# Designing a small binder against a mosquito galectin

The target is a galectin, or one domain of it, from the Culicinae mosquitoes. Galectins are a family of sugar-binding proteins. The site consists mainly of two target strands, one near each end of the chain, and the loops beside them.

Target sequence: MEFDPHLGDCGFSLRLPKTPQYGDEIAIKGVLRNDAERFSINLCLDRPDSCDPNAVPEWIAYHFGLDFSEGGDSCKVAQCSKNVGWIEPLIVEDDAFNGRTVNIIVRLDEDSIKVFHEDTQHAPDYEFGHQFPIEQICIIELRDGIDRVEEIRLKYSA

Starting binder, 69 residues: MKKSKKDELLDIALKLLRDLSEQPEDAPEINRISVNIGPPFSFSFKIKEFKKNPKEISKELIEQVKKLQ

Here is the predicted structure of the unmutated complex.
């Protein structure tokens, strides 16, 4: 059965101003609506050539998704990539991400993509193997659930 | 095609400002974008201020970057 993360509204889409290199970080700080059912950060290779602003790209290097249970007592983290179709996801329940304050750092390391909550002074919370060369990532999408984005930080290592 | 860090940061700033100016007026609210390519080469600006006064904010950002040492 094919995984479908049910990507909804594209709340924000940003074209990266510089081709990513190993060591680069993308940090997102924001607030989700109290009734949010999901939220995701998507590192995309292109933007669909479509009139629909919510159209889902065919190639997504990395999807980091949060799914909140009804009642708000749990959160599932899903990691995946999309090469026309979604691959088998890595899904775990993680209460550290069960909140409406987002403070997530994605670091593009040589060995894998790393995700941290709050800062990088601890071991990564998640790792995901590279499915695409990182220099093909050109768009960042934030989807679903967003009330407001306080800050996007782009840190380039080289 | 080697650039100075200041020139690189300026190029990044100009590309960001262009992308933001091309987004729909009803695009979701973002308070701030920050970019860092190694101290002291960084900048930050508020998106709402840019949307209100694109030319003024662009000029201020470019001048801020050009003053970095």
């Amino acid at each position: 059965m094919e995984f479908d993360p049910h990507l909804g509204d594209c709340g924000f889409s940003l074209r990266l101003p510089k081709t990513p290199q190993y060591g680069d970080e993308i940090a997102i700080k924001g607030v989700l609506r109290n009734d949010a059912e999901r939220f995701s950060i998507n590192l995309c290779l292109d933007r669909p050539d479509s009139c629909d602003p919510n159209a889902v790209p065919e190639w997504i290097a990395y999807h980091f998704g949060l799914d909140f249970s009804e009642g708000g007592d749990s959160c599932k983290v899903a990691q995946c990539s999309k090469n026309v179709g979604w691959i088998e996801p890595l899904i775990v329940e993680d209460d550290a991400f069960n909140g409406r304050t987002v403070n997530i750092i994605v670091r593009l390391d040589e060995d894998s993509i790393k995700v941290f909550h709050e800062d990088t002074q601890h071991a990564p919370d998640y790792e995901f193997g590279h499915q695409f060369p990182i220099e093909q990532i050109c768009i960042i999408e934030l989807r679903d659930g967003i009330d407001r984005v306080e800050e996007i930080r782009l840190k380039y290592s080289a | 095609m080697k650039k100075s860090k200041k020139d690189e940061l300026l190029d990044i700033a100009l590309k960001l400002l262009r992308d933001l100016s091309e987004q729909p007026e009803d695009a979701p609210e973002i308070n701030r974008i920050s970019v860092n390519i190694g101290p002291p080469f960084s900048f930050s600006f508020k998106i709402k201020e840019f949307k209100k006064n694109p030319k003024e904010i662009s000029k201020e950002l470019i001048e801020q970057v050009k003053k970095l040492q």

The binder's first strand pairs backbone to backbone with the target's Glu150 to Tyr156. Its first helix lies over the target's Arg15, Pro17 and Lys18, and the loop between helix and strand covers the target's Phe12 and Val149.

Every structure and binding outcome here comes from a model, not a measurement. Each step makes two replacements in the best design so far and is compared with it.

## The paired strand and its surroundings

Step 1 examines Lys5Phe and Arg32Phe. The binder's Lys5 hydrogen-bonds to the backbone of target Ala158, while its Arg32 pairs with the target strand and rests against Glu151. Predicted binding is diminished. Phe5 touches Ala158 without the hydrogen bond, and Phe32 keeps the old contacts. An uncharged ring may suit the acidic Glu151 less well than arginine does.

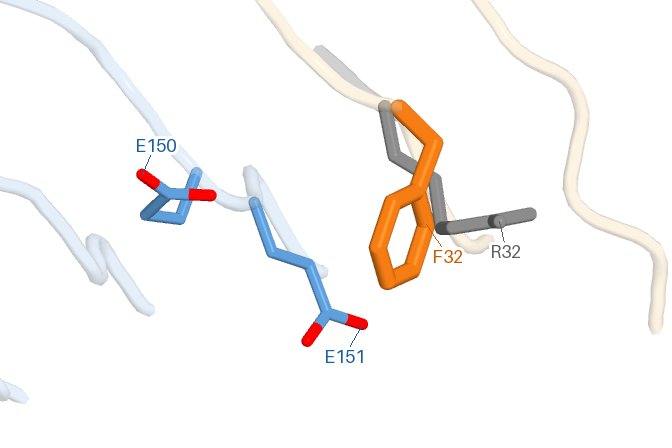
Arg32Phe beside target Glu150 and Glu151, with the old side chain in gray, the new one in orange and target residues in blue. Throughout, dashed lines are the polar contacts of just the one model drawn; the text counts only contacts that most of the models share.

Step 2 brings Asn31Val and Ser34Tyr, at binder side chains that hydrogen-bond to target Glu150 and Glu151, respectively. The variant is modelled as about equivalent to the starting design. Both bonds go, but Val31 lies against the target's Arg148 and Glu150, and Tyr34 against its Glu151 and Arg153. The backbone pairing survives, and probably matters more.

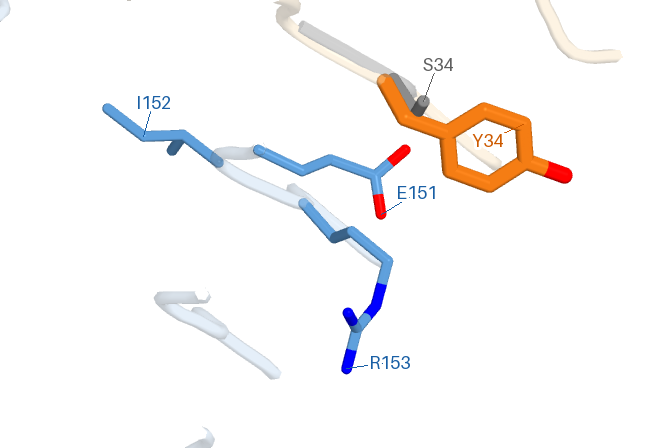
Ser34Tyr with target Glu151, Ile152 and Arg153.

Step 3 makes Ile30Val and Asn36His. Binder Ile30 sits on target Phe12 and Val149, and Asn36 pairs with the backbone of target Leu154 and Tyr156. The combination is predicted to be detrimental. Yet Val30 adds a contact with the target's Ile152, and His36 reaches its Arg153 and Lys155, so the contacts do not explain the loss.

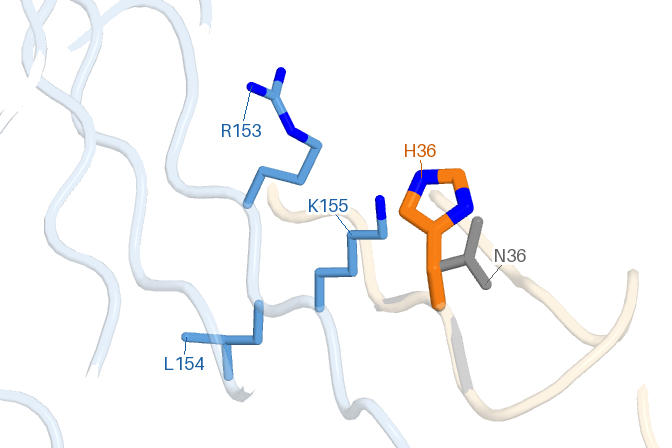
Asn36His with target Arg153, Leu154 and Lys155.

Step 4 introduces Asp19Trp and Ile33Glu. Binder Asp19 leans on target Arg15 and hydrogen-bonds to its backbone, while Ile33 grazes target Leu14 and Ile152. The modelled grip loosens sharply. Trp19 leaves Arg15 for the target's Phe12, Ser13 and Leu14, and binder Gln23 loses its bond to Ser13. Glu33 brings a charge to a greasy surface. Either change could be costly.

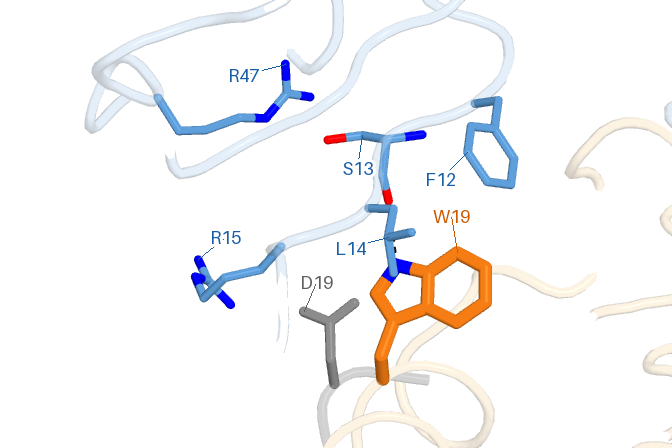
Asp19Trp among target Phe12, Ser13, Leu14, Arg15 and Arg47.

Step 5 tests Asn36Asp and Ile37Leu. Binder Asn36 holds the target through backbone bonds, and Ile37 rests on target Tyr156. Predicted binding is enhanced, and both replacements are carried forward. Asp36 keeps the pairing and now touches target Lys155, whose positive charge may welcome an acid. Leu37 stays on Tyr156. Neither can be credited alone, and the gain comes even though binder Lys5 loses its bond to target Ala158.

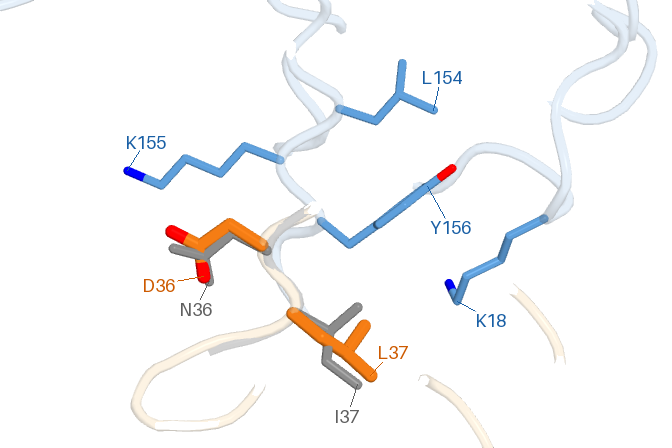
Asn36Asp and Ile37Leu with target Lys18, Leu154, Lys155 and Tyr156.

## Where helix and strand meet the hydrophobic surface

Step 6 combines Ile30Met and Ile33Asn. Binder Ile30 covers target Phe12 and Val149, and Ile33 brushes target Leu14 and Ile152. The model treats this variant as a compromised binder. Met30 extends to Ile152, and Asn33 hydrogen-bonds to that residue's backbone. As with glutamate earlier, a polar group at 33 may be a poor match for these hydrophobic neighbors.

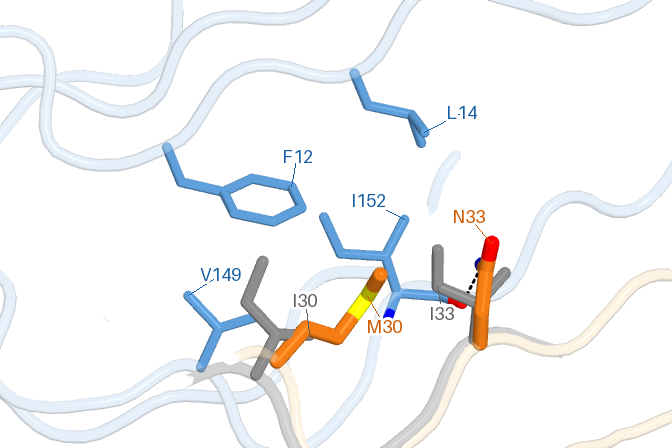
Ile30Met and Ile33Asn with target Phe12, Leu14, Val149 and Ile152.

Step 7 applies Leu16Ala and Arg32Tyr where the binder's leucine meets target Pro17 and its arginine meets target Glu151. The pair is predicted to harm binding. Ala16 hardly reaches Pro17, while Tyr32 retains the arginine's contacts. Lost hydrophobic bulk is one plausible cause, and another is the loss of positive charge at 32, shared with step 1.

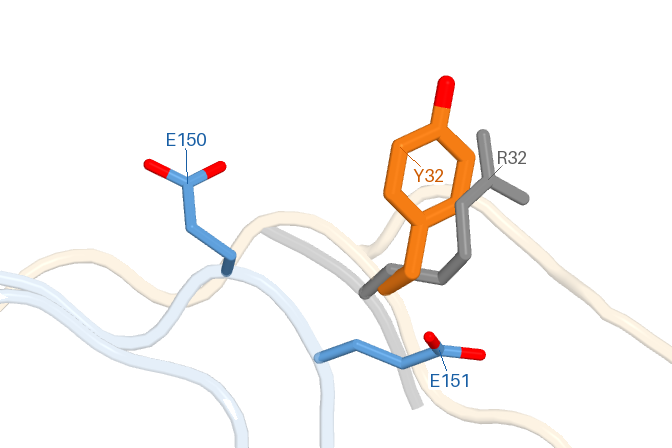
Arg32Tyr beside target Glu150 and Glu151.

Step 8 tries Leu16Trp and Val35Glu, at binder residues lying on target Pro17 and Tyr156, respectively. The computed hold on the target becomes far weaker. Trp16 adds a contact with target Leu154, and Glu35 touches Leu154 and hydrogen-bonds to Tyr156. Those gains may be outweighed by crowding from the large ring, or by the cost of stripping water from a charged group.

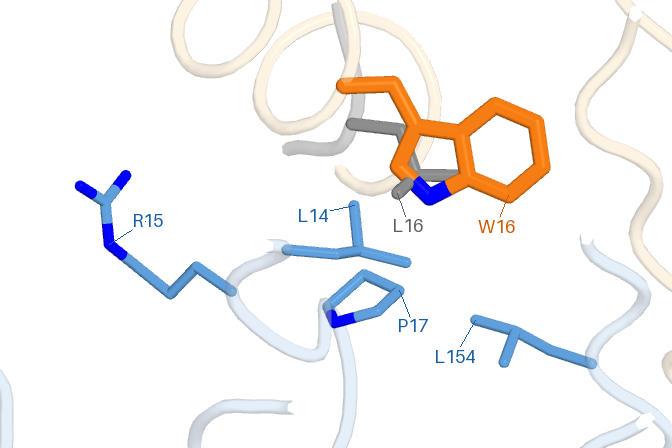
Leu16Trp with target Leu14, Arg15, Pro17 and Leu154.

Step 9 examines Leu20Ile and Asp36Tyr. Binder Leu20 only skims target Phe12, and Asp36 touches target Lys155. Predicted binding is essentially unaffected, so Leu20 and Asp36 stay. Ile20 has no lasting target contact, while Tyr36 lies against the target's Arg153 and Lys155 with its backbone still paired. A negative charge at 36 therefore seems optional.

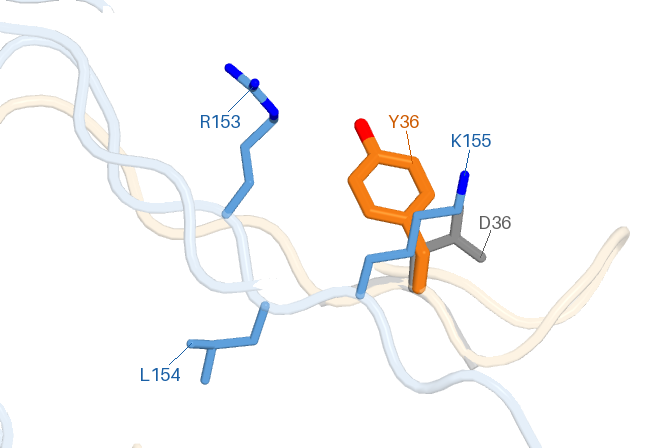
Asp36Tyr with target Arg153, Leu154 and Lys155.

## The helix and the connecting loop

Step 10 makes Ile12Tyr and Gln23Val. Binder Ile12 nestles against target Pro17, Lys18 and Tyr156, and Gln23 hydrogen-bonds to the backbone of target Ser13. The variant comes out as a poorer binder in the model. Tyr12 keeps the same neighbors, whereas Val23 loses touch with the target. The lost contact or an awkward fit of the ring could be responsible.

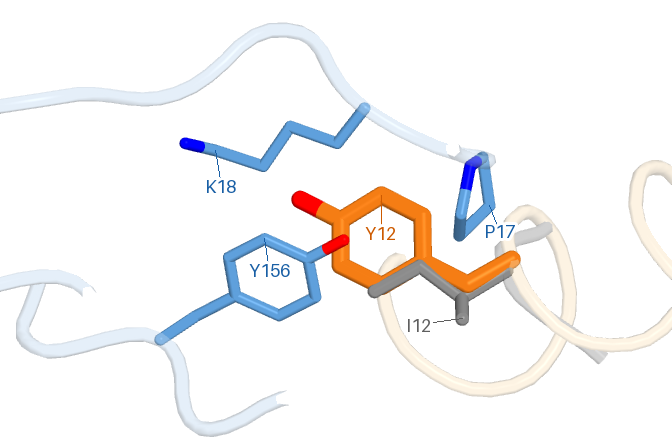
Ile12Tyr with target Pro17, Lys18 and Tyr156.

Step 11 pairs Gln23Phe with Glu29Ile. Binder Gln23 bonds to the backbone of target Ser13, and Glu29 shares a backbone bond with target Val149. The predicted effect is neutral. Phe23 rests on Ser13 without a hydrogen bond, and Ile29 keeps its backbone bond while reaching target Gly11 and Ile146. The bond at 23 appears replaceable, which casts some suspicion on Tyr12 in the previous step.

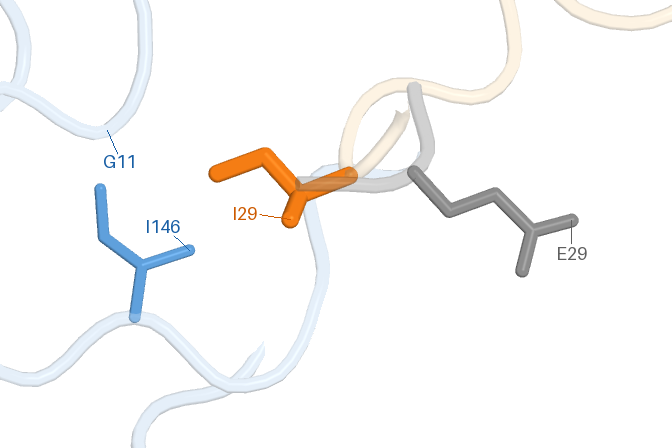
Glu29Ile with target Gly11 and Ile146.

Step 12 introduces Ile12Thr and Ile30Leu. The first isoleucine contacts target Pro17, Lys18 and Tyr156, and the second target Phe12 and Val149. The modelled grip slackens. The smaller, more polar Thr12 retains only Pro17, a likely cost. Leu30 adds the target's Glu151 and Ile152, but every variant replacing Ile30 has fared worse, always with a second replacement that could be to blame.

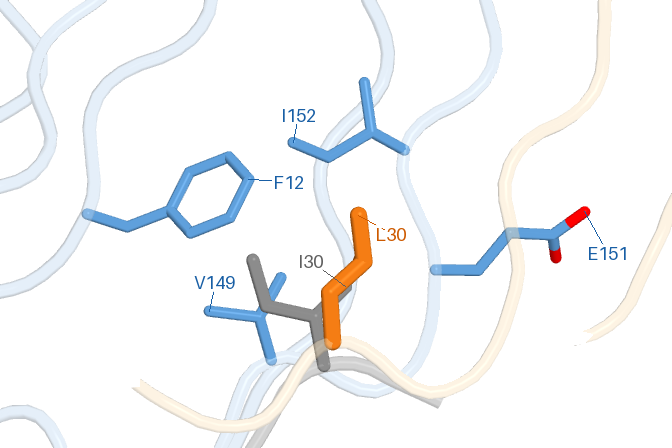
Ile30Leu with target Phe12, Val149, Glu151 and Ile152.

Step 13 tests Gln23Lys and Pro28Leu. Binder Gln23 bonds to the backbone of target Ser13, and Pro28 touches only target Gly11. Predicted binding is enhanced, and both replacements are carried forward. Lys23 preserves the bond, despite lying near the like charge of target Arg47. Leu28 spreads over the target's Gly11, Phe12, Leu142, Ile146 and Val149, and binder Leu16 and Leu20 settle onto target Leu14 and Phe12, respectively. Better hydrophobic coverage may help, though neither replacement is isolated.

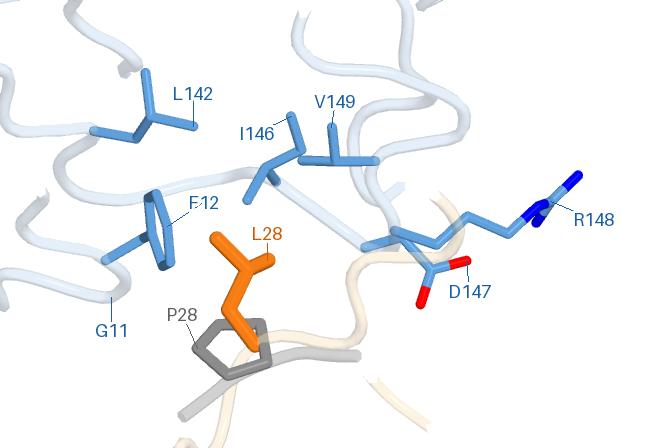
Pro28Leu among target Gly11, Phe12, Leu142, Ile146, Asp147, Arg148 and Val149.

## The strand's polar face, the loop and the supporting helices

Step 14 combines Leu14Phe and Ser34Asp. The binder's Leu14 makes no stable target contact, while its Ser34 hydrogen-bonds to target Glu151 and touches Arg153. The variant is modelled as on a par with the best design so far. Phe14 stays off the target. Asp34 places an acid next to Glu151, but binder Arg32 forms a salt bridge with that glutamate, perhaps offsetting the repulsion.

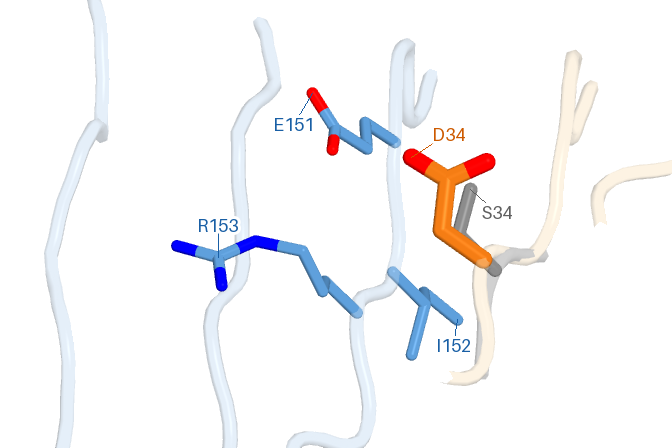
Ser34Asp with target Glu151, Ile152 and Arg153.

Step 15 applies Ser34Asp with Pro54Ile. Binder Ser34 again starts out bonded to target Glu151, and Pro54, in the binder's third helix, has no steady hold on the target. The pair is predicted to be strongly detrimental. Asp34 makes the same contacts as before, and Ile54 gains none. Since Asp34 was tolerated in step 14, the lost proline is the likelier cause, possibly through the binder's own fold.

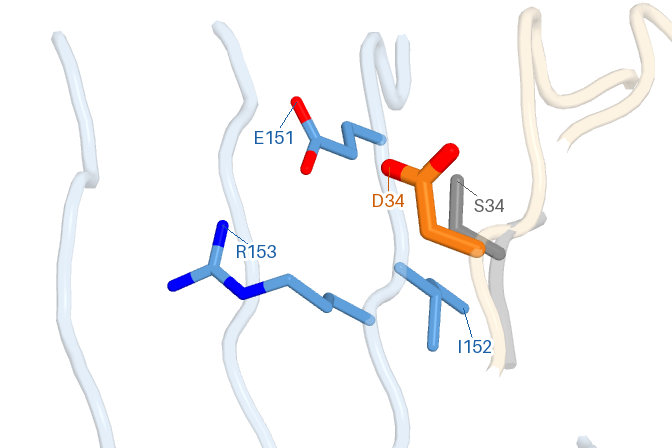
Ser34Asp, made here alongside Pro54Ile, beside target Glu151, Ile152 and Arg153.

Step 16 tries Leu16Ile and Asn31Asp. Binder Leu16 now lies on target Leu14 and Pro17, while Asn31 touches target Glu150 and bonds to the backbone of Val149. The computed grip is about unchanged. Ile16 keeps only Pro17, and Asp31 preserves the asparagine's contacts. Set beside alanine and tryptophan, this suggests that a medium-sized hydrophobic residue suits position 16.

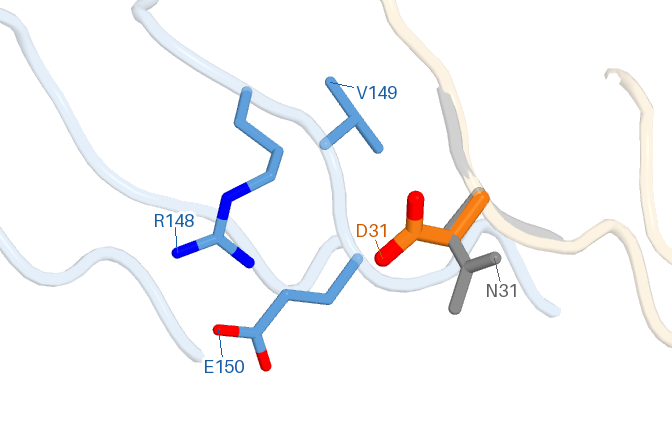
Asn31Asp with target Arg148, Val149 and Glu150.

Step 17 examines Ala13Gly and Ser34Asp. Binder Ala13 sits in the first helix without a lasting target contact, and Ser34 bonds to target Glu151. Predicted binding is diminished. Asp34 again neighbors Glu151, Gly13 stays clear of the target, and binder Val35 slips off target Leu154. Glycine tends to destabilize helices, which may be what separates this result from step 14.

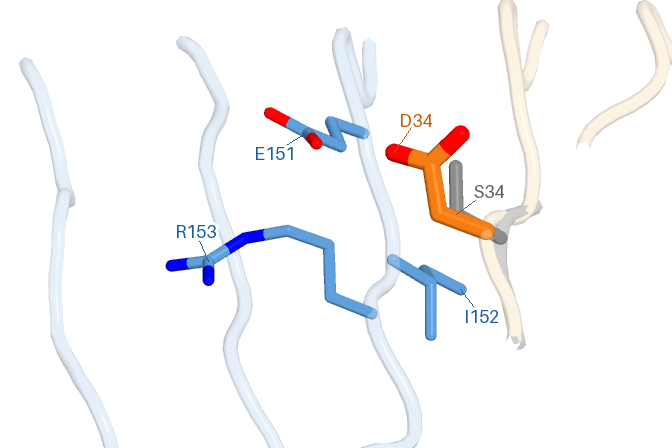
Ser34Asp, made here alongside Ala13Gly, next to target Glu151, Ile152 and Arg153.

Step 18 makes Leu28Pro and Asn31Asp. Binder Leu28 covers the hydrophobic patch around target Phe12, Leu142 and Ile146, and Asn31 contacts target Val149 and Glu150. The model rates the variant about level with the best design so far, and it is not kept. Pro28 falls back to target Gly11 alone, while Asp31 gains a salt bridge with target Arg148. Either the bridge compensates, or Leu28 contributes less than its broad footprint suggests.

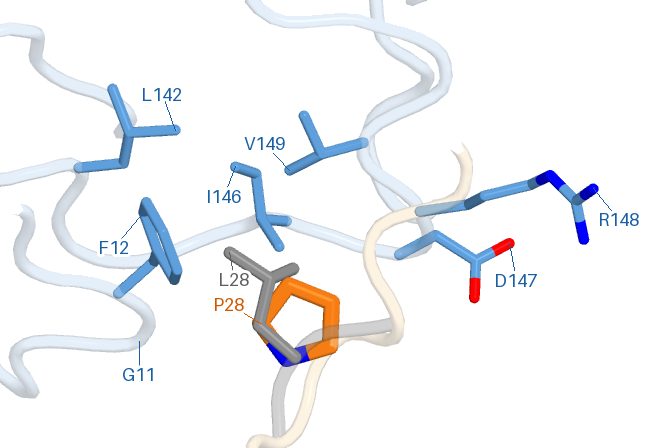
Leu28Pro among target Gly11, Phe12, Leu142, Ile146, Asp147, Arg148 and Val149.

## The whole interface

The best design overall comes from step 13 and carries Gln23Lys, Pro28Leu, Asn36Asp and Ile37Leu. It is predicted to bind better than the starting design, with a confidently modelled interface.

Final sequence: MKKSKKDELLDIALKLLRDLSEKPEDALEINRISVDLGPPFSFSFKIKEFKKNPKEISKELIEQVKKLQ

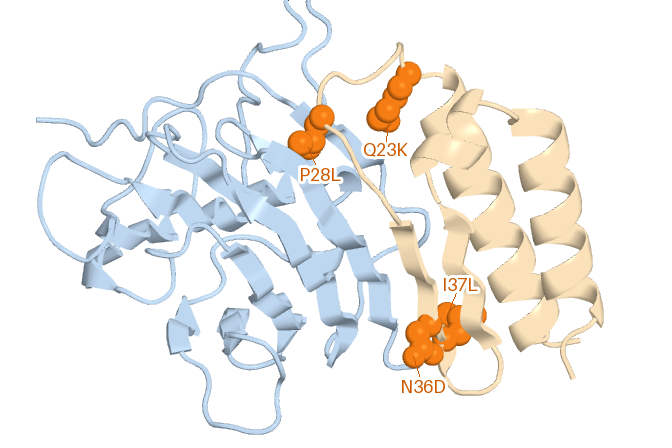
The final complex, with the target in pale blue, the binder in pale orange and side chains that differ from the start as orange spheres.

Because replacements came in pairs, preferences at single positions are inferences. The predictions favor a binder whose residues 29 to 36 pair backbone to backbone along the target's Val149 to Tyr156. On the polar side of that pairing, binder positions 31, 34 and 36 accept varied side chains, while arginine at 32 looks preferable to an aromatic ring beside target Glu151.

The hydrophobic side appears more demanding. The predictions favor binder Ile30 over target Phe12 and Val149, Ile33 over target Leu14 and Ile152, and Val35 and Leu37 against target Tyr156. In the helix, they favor Ile12 and a leucine or isoleucine at 16 around target Pro17, with Asp19 kept beside target Arg15. In the loop, Lys23 and Leu28 are favored as a pair.

The changes to avoid, by these predictions, are polar or charged side chains at binder positions 33 and 35, much larger or smaller ones at 12 and 16, and tryptophan at 19. The binder's Ala13 and Pro54 also seem worth keeping, probably to hold the interface in shape.